Sequence variants of a nanobody designed against PqqD

The target was the bacterial pyrroloquinoline quinone biosynthesis peptide chaperone PqqD.

Target sequence: MTTPHATPQAIPRLRRGVRCAYDRTRDTDVVLFPEGVLLLNPTASAVLDACDGATSIAAITHTLATEFHGVQATDILDLLTRLAARRVVDLD

Starting nanobody (VHH), numbered sequentially along the chain: QLQLVESGGGLVQAGGSMRLSCAASRNIFFYDIGWHRQAPGKQRELVAKIFGDTTNYADSVKGRFTISRDNTKNTVYLQMNSLKVEDTAVYYCAARDGFDSGYYWGQGTQVTVSS

Co-folded model of the target and the binder:
């Protein structure tokens, strides 16, 4: 059985050439990366803002659980695994 | 790959209520997920969607339909109240993540509202 790339101990960082921005036309946050643009909901935006290369996923999850109702560790691990697969974040 | 299975459809009298369920094969919190419907001879139209904490409804269903989500069950619901004959359609669950231009679709469930 293949395990996800993201674990609670991983320390995520945005990859080189990736940045978060506000898109005035769409009135929402976006991630700009070499392969395209990703539209973010507020919770996903908060996760990416916390990807600073110094904070573990466990710590990010703890912080976000106090801010957003219904967010679970498995949600954040799944998001970050998918973002790593698309080369938006590095997980070490 | 994401799989979606709808349930809860059937026959209901006008003015009645019905709840549809869409069970997903994996976590859906960060997906744009919702319900579309297609009546005979018409184009498929968005009914309701949920993305994070934000919901959106077609004008024709506002105040009558409610979309909700249970992340622990990976399930999205559509509560349909005050049903009208014009609500008769096949209802499809659909989801997309931010990286894909297309949607993952369920098989659909028939809703028939009789007068």
């Amino acid at each position: 059985m293949t395990t996800p790339h993201a674990t609670p101990q991983a320390i995520p960082r945005l990859r080189r050439g990736v940045r978060c921005a506000y898109d005035r036309t769409r009135d929402t946050d976006v991630v700009l990366f070499p392969e395209g643009v990703l539209l973010l909901n507020p919770t996903a935006s908060a996760v990416l803002d916390a990807c600073d290369g110094a904070t573990s996923i466990a710590a990010i999850t703890h912080t976000l659980a106090t801010e957003f109702h219904g967010v679970q560790a498995t949600d954040i691990l799944d998001l970050l695994t998918r973002l790593a697969a698309r080369r938006v974040v590095d997980l070490d | 790959q994401l799989q979606l299975v709808e349930s809860g459809g059937g026959l209901v009298q006008a003015g009645g209520s019905m709840r549809l369920s869409c069970a997903a094969s994996r976590n859906i919190f960060f997906y744009d997920i919702g319900w579309h419907r297609q009546a005979p001879g018409k184009q498929r139209e968005l009914v309701a969607k949920i993305f994070g904490d934000t919901t959106n409804y077609a004008d024709s269903v506002k105040g009558r339909f409610t979309i909700s989500r249970d992340n622990t069950k990976n399930t999205v619901y559509l509560q349909m109240n005050s049903l009208k004959v014009e609500d008769t359609a096949v209802y499809y669950c659909a989801a997309r993540d931010g990286f894909d231009s297309g949607y993952y679709w369920g098989q659909g469930t028939q809703v028939t509202v009789s007068s």

The structures and binding effects described here are model predictions, and experiments might show something different.

The first design carried Phe99→Asp in the binder's CDR3 loop. The starting nanobody had no reliable placement on the target, so no contacts could be assigned to Phe99. The variant was predicted to keep about the same affinity. Its placement was equally uncertain, which suggested that neither a large aromatic ring nor a small carboxylate anchored the loop. The starting sequence remained the working design.

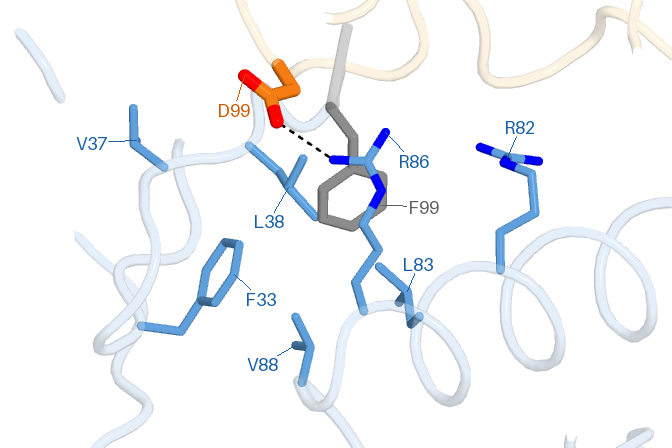
Phe99→Asp, with the old side chain in gray, the new one in orange, and target residues including Leu38, Arg82, Leu83 and Arg86 in blue. The close-ups each come from a single predicted structure, whose polar contacts are dashed; the text counts only contacts that most of the models share.

The next mutation, Asp100→Ser, removed a negative charge from the neighbouring CDR3 position, whose partners were also unknown. The model indicated that this variant would lose affinity for the target. Again no dependable binding geometry emerged, so contacts could not explain the loss. Asp100 was retained.

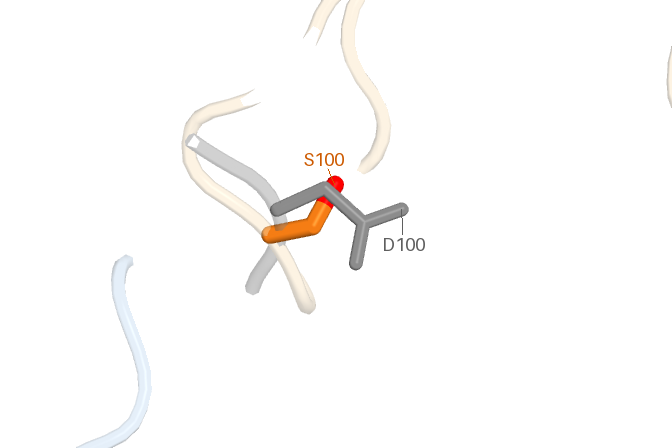
Asp100→Ser, with no target residue near enough to be drawn.

In CDR1, Phe29→Asn exchanged an aromatic ring, with no assignable contacts, for a small polar amide. Checked in silico, it looked like a downgrade. This variant could not be placed with confidence either. The loss of hydrophobic surface may have mattered, although that inference rested on chemistry alone. Phe29 stayed.

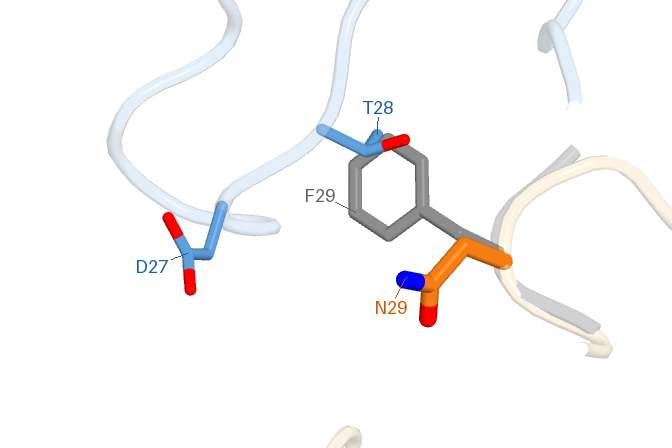
Phe29→Asn, shown with target residues Asp27 and Thr28.

Phe99→Ile put a branched aliphatic side chain in place of the CDR3 ring, whose partners were still undefined. The binder with this mutation was predicted to be stronger than the working design. It adopted a well-defined pose, with Ile99 against the target's Leu40, Leu79, Arg82 and Leu83. Three leucines and the aliphatic stem of an arginine offer a largely nonpolar site, which plausibly suited a compact hydrophobe better than a broad ring or a charge. This became the working design.

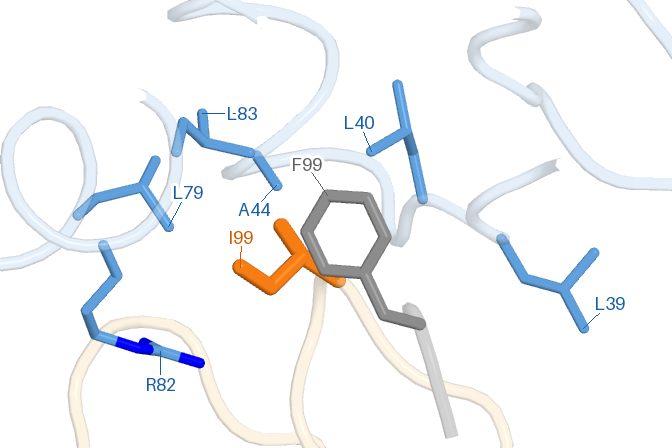
Phe99→Ile, shown with target residues including Leu40, Leu79, Arg82 and Leu83.

Phe29→Tyr added a hydroxyl to a ring that now lay against the target's Thr43, Phe68, Val71 and Asp75. Computed affinity turned out essentially unchanged. Tyr29 touched Thr43 and Val71, hydrogen-bonded to Thr43, and made a backbone hydrogen bond to target Asn41, but it no longer rested on Phe68 or Asp75. The polar gains may have offset the lost packing, and the mutation was not adopted.

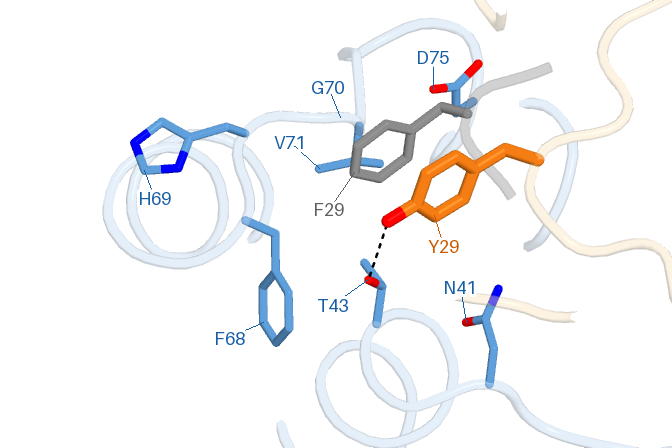
Phe29→Tyr, shown with target residues including Asn41, Thr43, Phe68 and Val71.

Phe30→Ile altered the adjacent CDR1 residue. Its ring had contacted Thr43, Ala44, Val47, Asp75, Ile76 and Leu79 on the target's helices, while its backbone hydrogen-bonded to target Asn41. The computed verdict was a loss. The variant had no trustworthy pose, so hydrophobic character alone seemed insufficient here. Possibly isoleucine, which branches close to the main chain, disturbed the loop's approach to Asn41. The working design was unchanged.

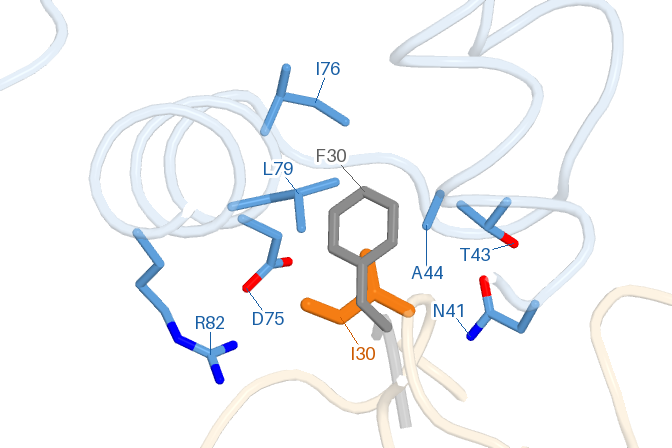
Phe30→Ile, shown with target residues including Asn41, Thr43, Ile76 and Leu79.

Gly98→Ser introduced a side chain where CDR3 formed a main-chain hydrogen bond with the backbone of target Asn41. The variant lost affinity in the prediction, and its position on the target became uncertain. Glycine allows close approach and backbone angles that other residues adopt less easily, and either property could have been needed for this pairing. Gly98 was kept.

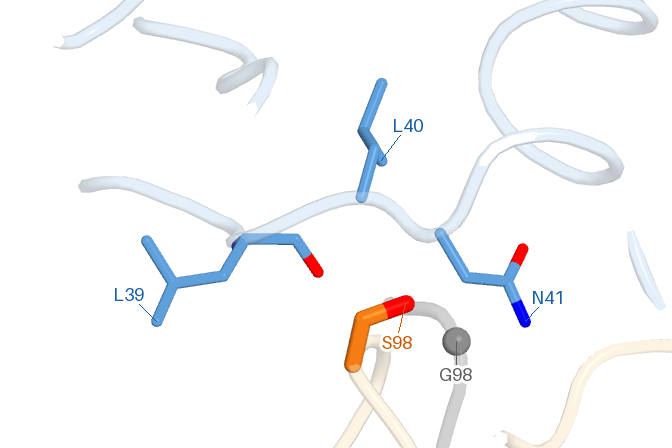
Gly98→Ser, shown with target residues Leu39, Leu40 and Asn41.

Ile99→Met lengthened and unbranched the side chain lying among target Leu40, Leu79, Arg82 and Leu83. The calculation indicated that the variant would bind more weakly. It yielded no reliable complex. Methionine is also nonpolar, but its flexible chain may have held the loop less firmly than the compact isoleucine, which stayed in place.

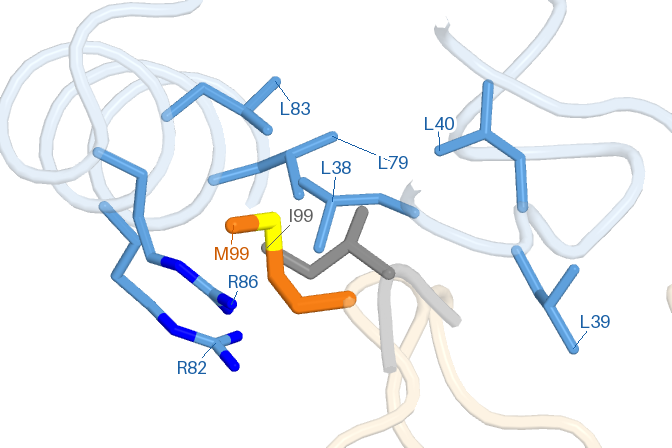
Ile99→Met, shown with target residues including Leu40, Leu79, Leu83 and Arg86.

Thr54→Ser removed a methyl group from a CDR2 residue that had no persistent contact with the target. In silico, the change looked like an upgrade. Ser54 made no lasting contact either, so the interface did not explain the gain, although an indirect effect on the loop's shape was conceivable. The working design now carried both Ser54 and Ile99.

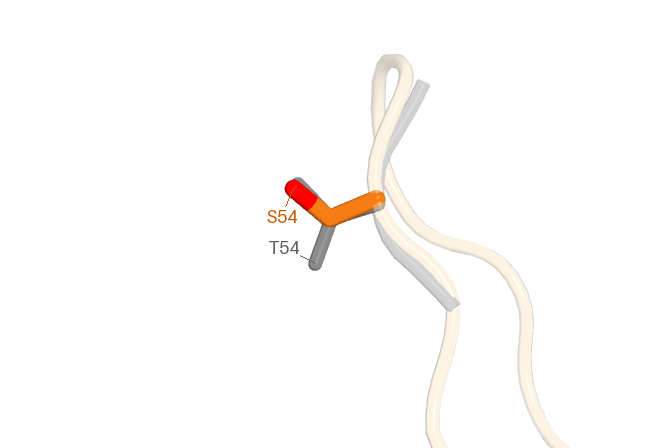
Thr54→Ser, with no target residue near enough to be drawn.

Phe30→Arg placed a long cationic side chain where the ring still covered target Thr43, Ala44, Val47, Asp75, Ile76 and Leu79. This binder was predicted to be far weaker than the working design, and it had no settled pose. Burying a charge against a mostly nonpolar patch would be costly, and the target's nearby Arg82 may have added repulsion. The mutation was discarded.

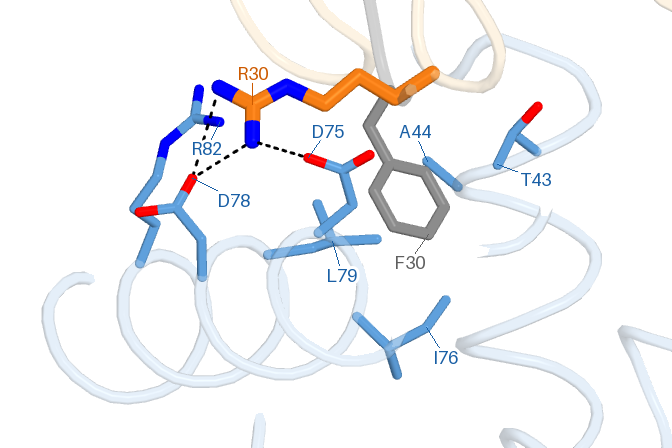
Phe30→Arg, shown with target residues including Asp75, Ile76, Leu79 and Arg82.

Arg26→His changed a CDR1 residue that had no consistent partner on the target. Modelled affinity came out about the same. His26 also lacked steady contacts, which suggested that the position contributed little in this design. Arg26 was left in place.

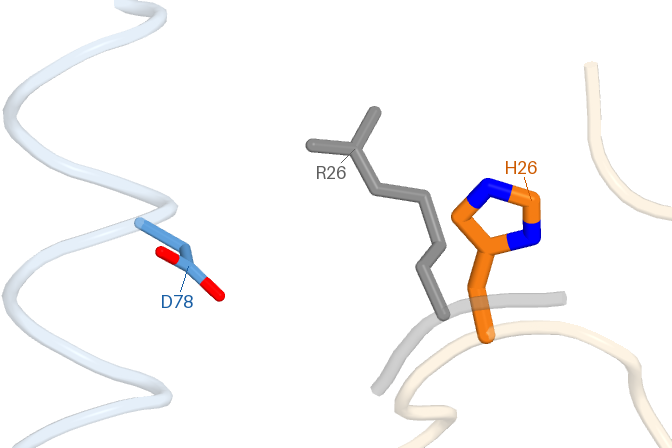
Arg26→His, shown with target residue Asp78.

Ile99→Val kept the branch at the β-carbon but trimmed one carbon from the side chain touching target Leu40, Leu79, Arg82 and Leu83. The model's verdict was a loss. Val99 still met Arg82 and Leu83 and gained a backbone hydrogen bond to target Arg86, but it no longer reached Leu40 or Leu79. The bond between binder Gly98 and target Asn41 also disappeared. The shorter side chain probably filled the site incompletely and let the loop shift. Ile99 was retained.

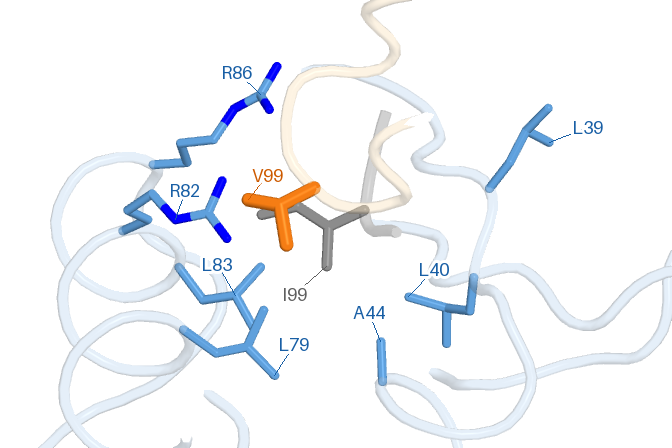
Ile99→Val, shown with target residues including Leu40, Leu79, Arg82, Leu83 and Arg86.

Asp53→Glu extended a CDR2 residue that rested against target Phe68 and His69 and hydrogen-bonded to both the backbone and the side chain of that histidine. The variant kept roughly the same predicted affinity. Glu53 reproduced these interactions, so this target loop appeared to accept a carboxylate at either length. The working design kept Asp53.

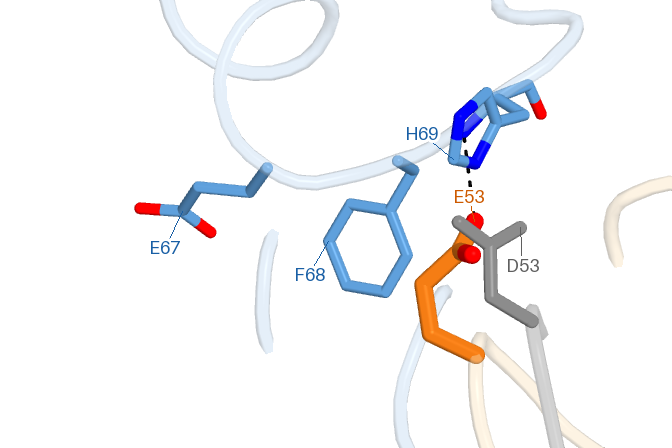
Asp53→Glu, shown with target residues Glu67, Phe68 and His69.

Arg96→Tyr replaced a CDR3 residue that only grazed the target's Leu39, Leu40 and Asn41. The prediction was that this variant would lose a great deal of affinity. No dependable pose remained. Such light contacts did not account for so large an effect; the arginine may have supported the conformation of CDR3, or the rigid ring may have crowded it. Arg96 stayed.

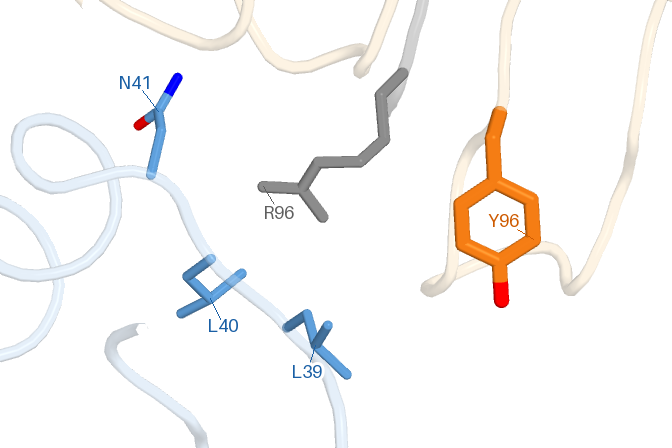
Arg96→Tyr, shown with target residues Leu39, Leu40 and Asn41.

Ile99→Leu moved the branch point without changing the size of the side chain seated against target Leu40, Leu79, Arg82 and Leu83. Checked computationally, it looked like a severe downgrade, and the binder could no longer be placed reliably. Because the two residues are isomers, the result pointed to shape, or to the backbone preferences that come with β-branching, more than to hydrophobicity. The mutation was not carried forward.

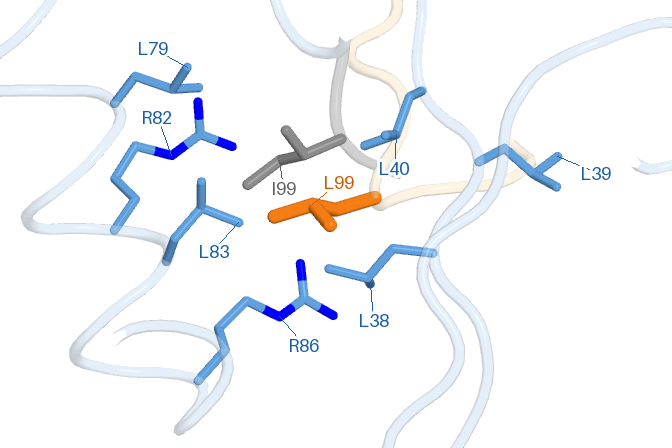
Ile99→Leu, shown with target residues including Leu40, Leu79, Arg82 and Leu83.

Phe29→Asp substituted a short acid for the ring that contacted target Thr43, Phe68, Val71 and Asp75. The resulting binder was modelled as far weaker than the working design, with no well-defined pose. Aspartate probably gave up the aromatic packing while bringing a like charge close to Asp75. That reading agreed with the tolerance for tyrosine and the loss with asparagine. Phe29 was kept.

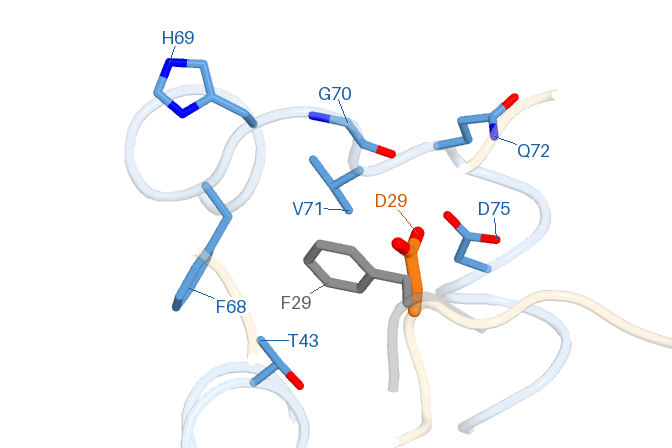
Phe29→Asp, shown with target residues including Thr43, Phe68, Val71 and Asp75.

Phe30→Ser put a small hydroxyl-bearing residue in place of the ring that spanned target Thr43, Ala44, Val47, Asp75, Ile76 and Leu79. Predicted affinity turned out much higher. Ser30 touched Leu79, hydrogen-bonded to target Arg82, and made a backbone hydrogen bond to target Asn41. Contacts changed elsewhere in CDR1 as well: the binder's Phe29 reached target Val47, its Arg26 came against target Arg82, and its Asn27 shifted its packing from target Asp75 to Asp78. The small residue seemed to let the loop settle into a better fit, which the bulkier phenylalanine, isoleucine and arginine may have obstructed. Ser30 joined the working design.

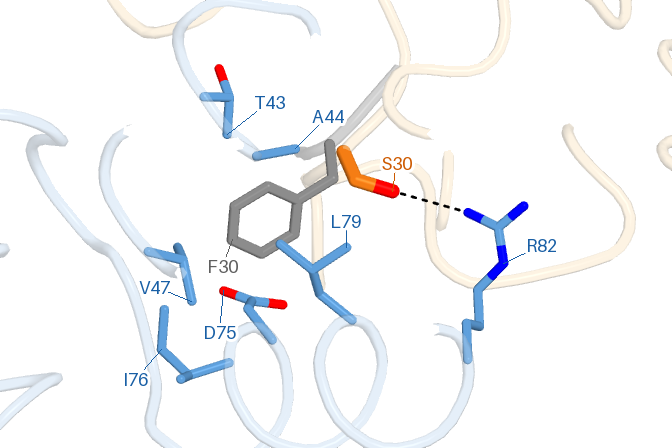
Phe30→Ser, shown with target residues including Thr43, Val47, Leu79 and Arg82.

This last design was the best of the series. It combined Phe30→Ser, Thr54→Ser and Phe99→Ile, had a confidently modelled interface, and was predicted to bind far better than the starting nanobody.

Final sequence: QLQLVESGGGLVQAGGSMRLSCAASRNIFSYDIGWHRQAPGKQRELVAKIFGDSTNYADSVKGRFTISRDNTKNTVYLQMNSLKVEDTAVYYCAARDGIDSGYYWGQGTQVTVSS

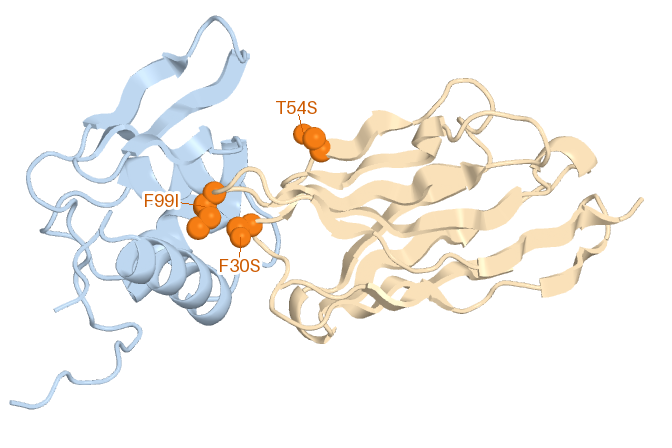
The whole final complex, with the target in pale blue, the binder in pale orange, and the side chains that differ from the start as orange spheres.

Against this face of PqqD, the predictions favored two hydrophobic anchors. One was isoleucine at binder position 99, which in the final complex lay against target Leu40, Arg82 and Leu83 and appeared to need both its length and its β-branch. The other was an aromatic ring at binder position 29, where phenylalanine contacted target Thr43, Val47, Phe68, Val71, Asp75 and Ile76. Beside that ring, the predictions preferred a small polar serine at position 30, even over a phenylalanine that packed extensively.

The favored design surrounded these anchors with polar interactions. Target Asn41 formed hydrogen bonds with the binder's Asp32 and the backbones of its Ser30 and Gly98. Target Arg82 hydrogen-bonded to the binder's Ser30 and Tyr31 and formed a salt bridge with its Asp97. Further salt bridges joined binder Asp100 to target Arg86, and binder Arg26 to target Asp78, although Arg26 also lay near the like charge of target Arg82. Of these binder residues, Tyr31, Asp32 and Asp97 were never varied, and Arg26 was varied only before it made contact. Either acid served at binder position 53 against target His69, and serine was preferred to threonine at position 54 for no evident structural reason.

The predictions disfavored small polar or acidic residues at binder position 29, bulk and especially positive charge at position 30, and every tested alternative to Ile99, including its close chemical relatives. They also favored leaving the binder's Arg96, Gly98 and Asp100 intact, since the one replacement tried at each lowered the computed affinity.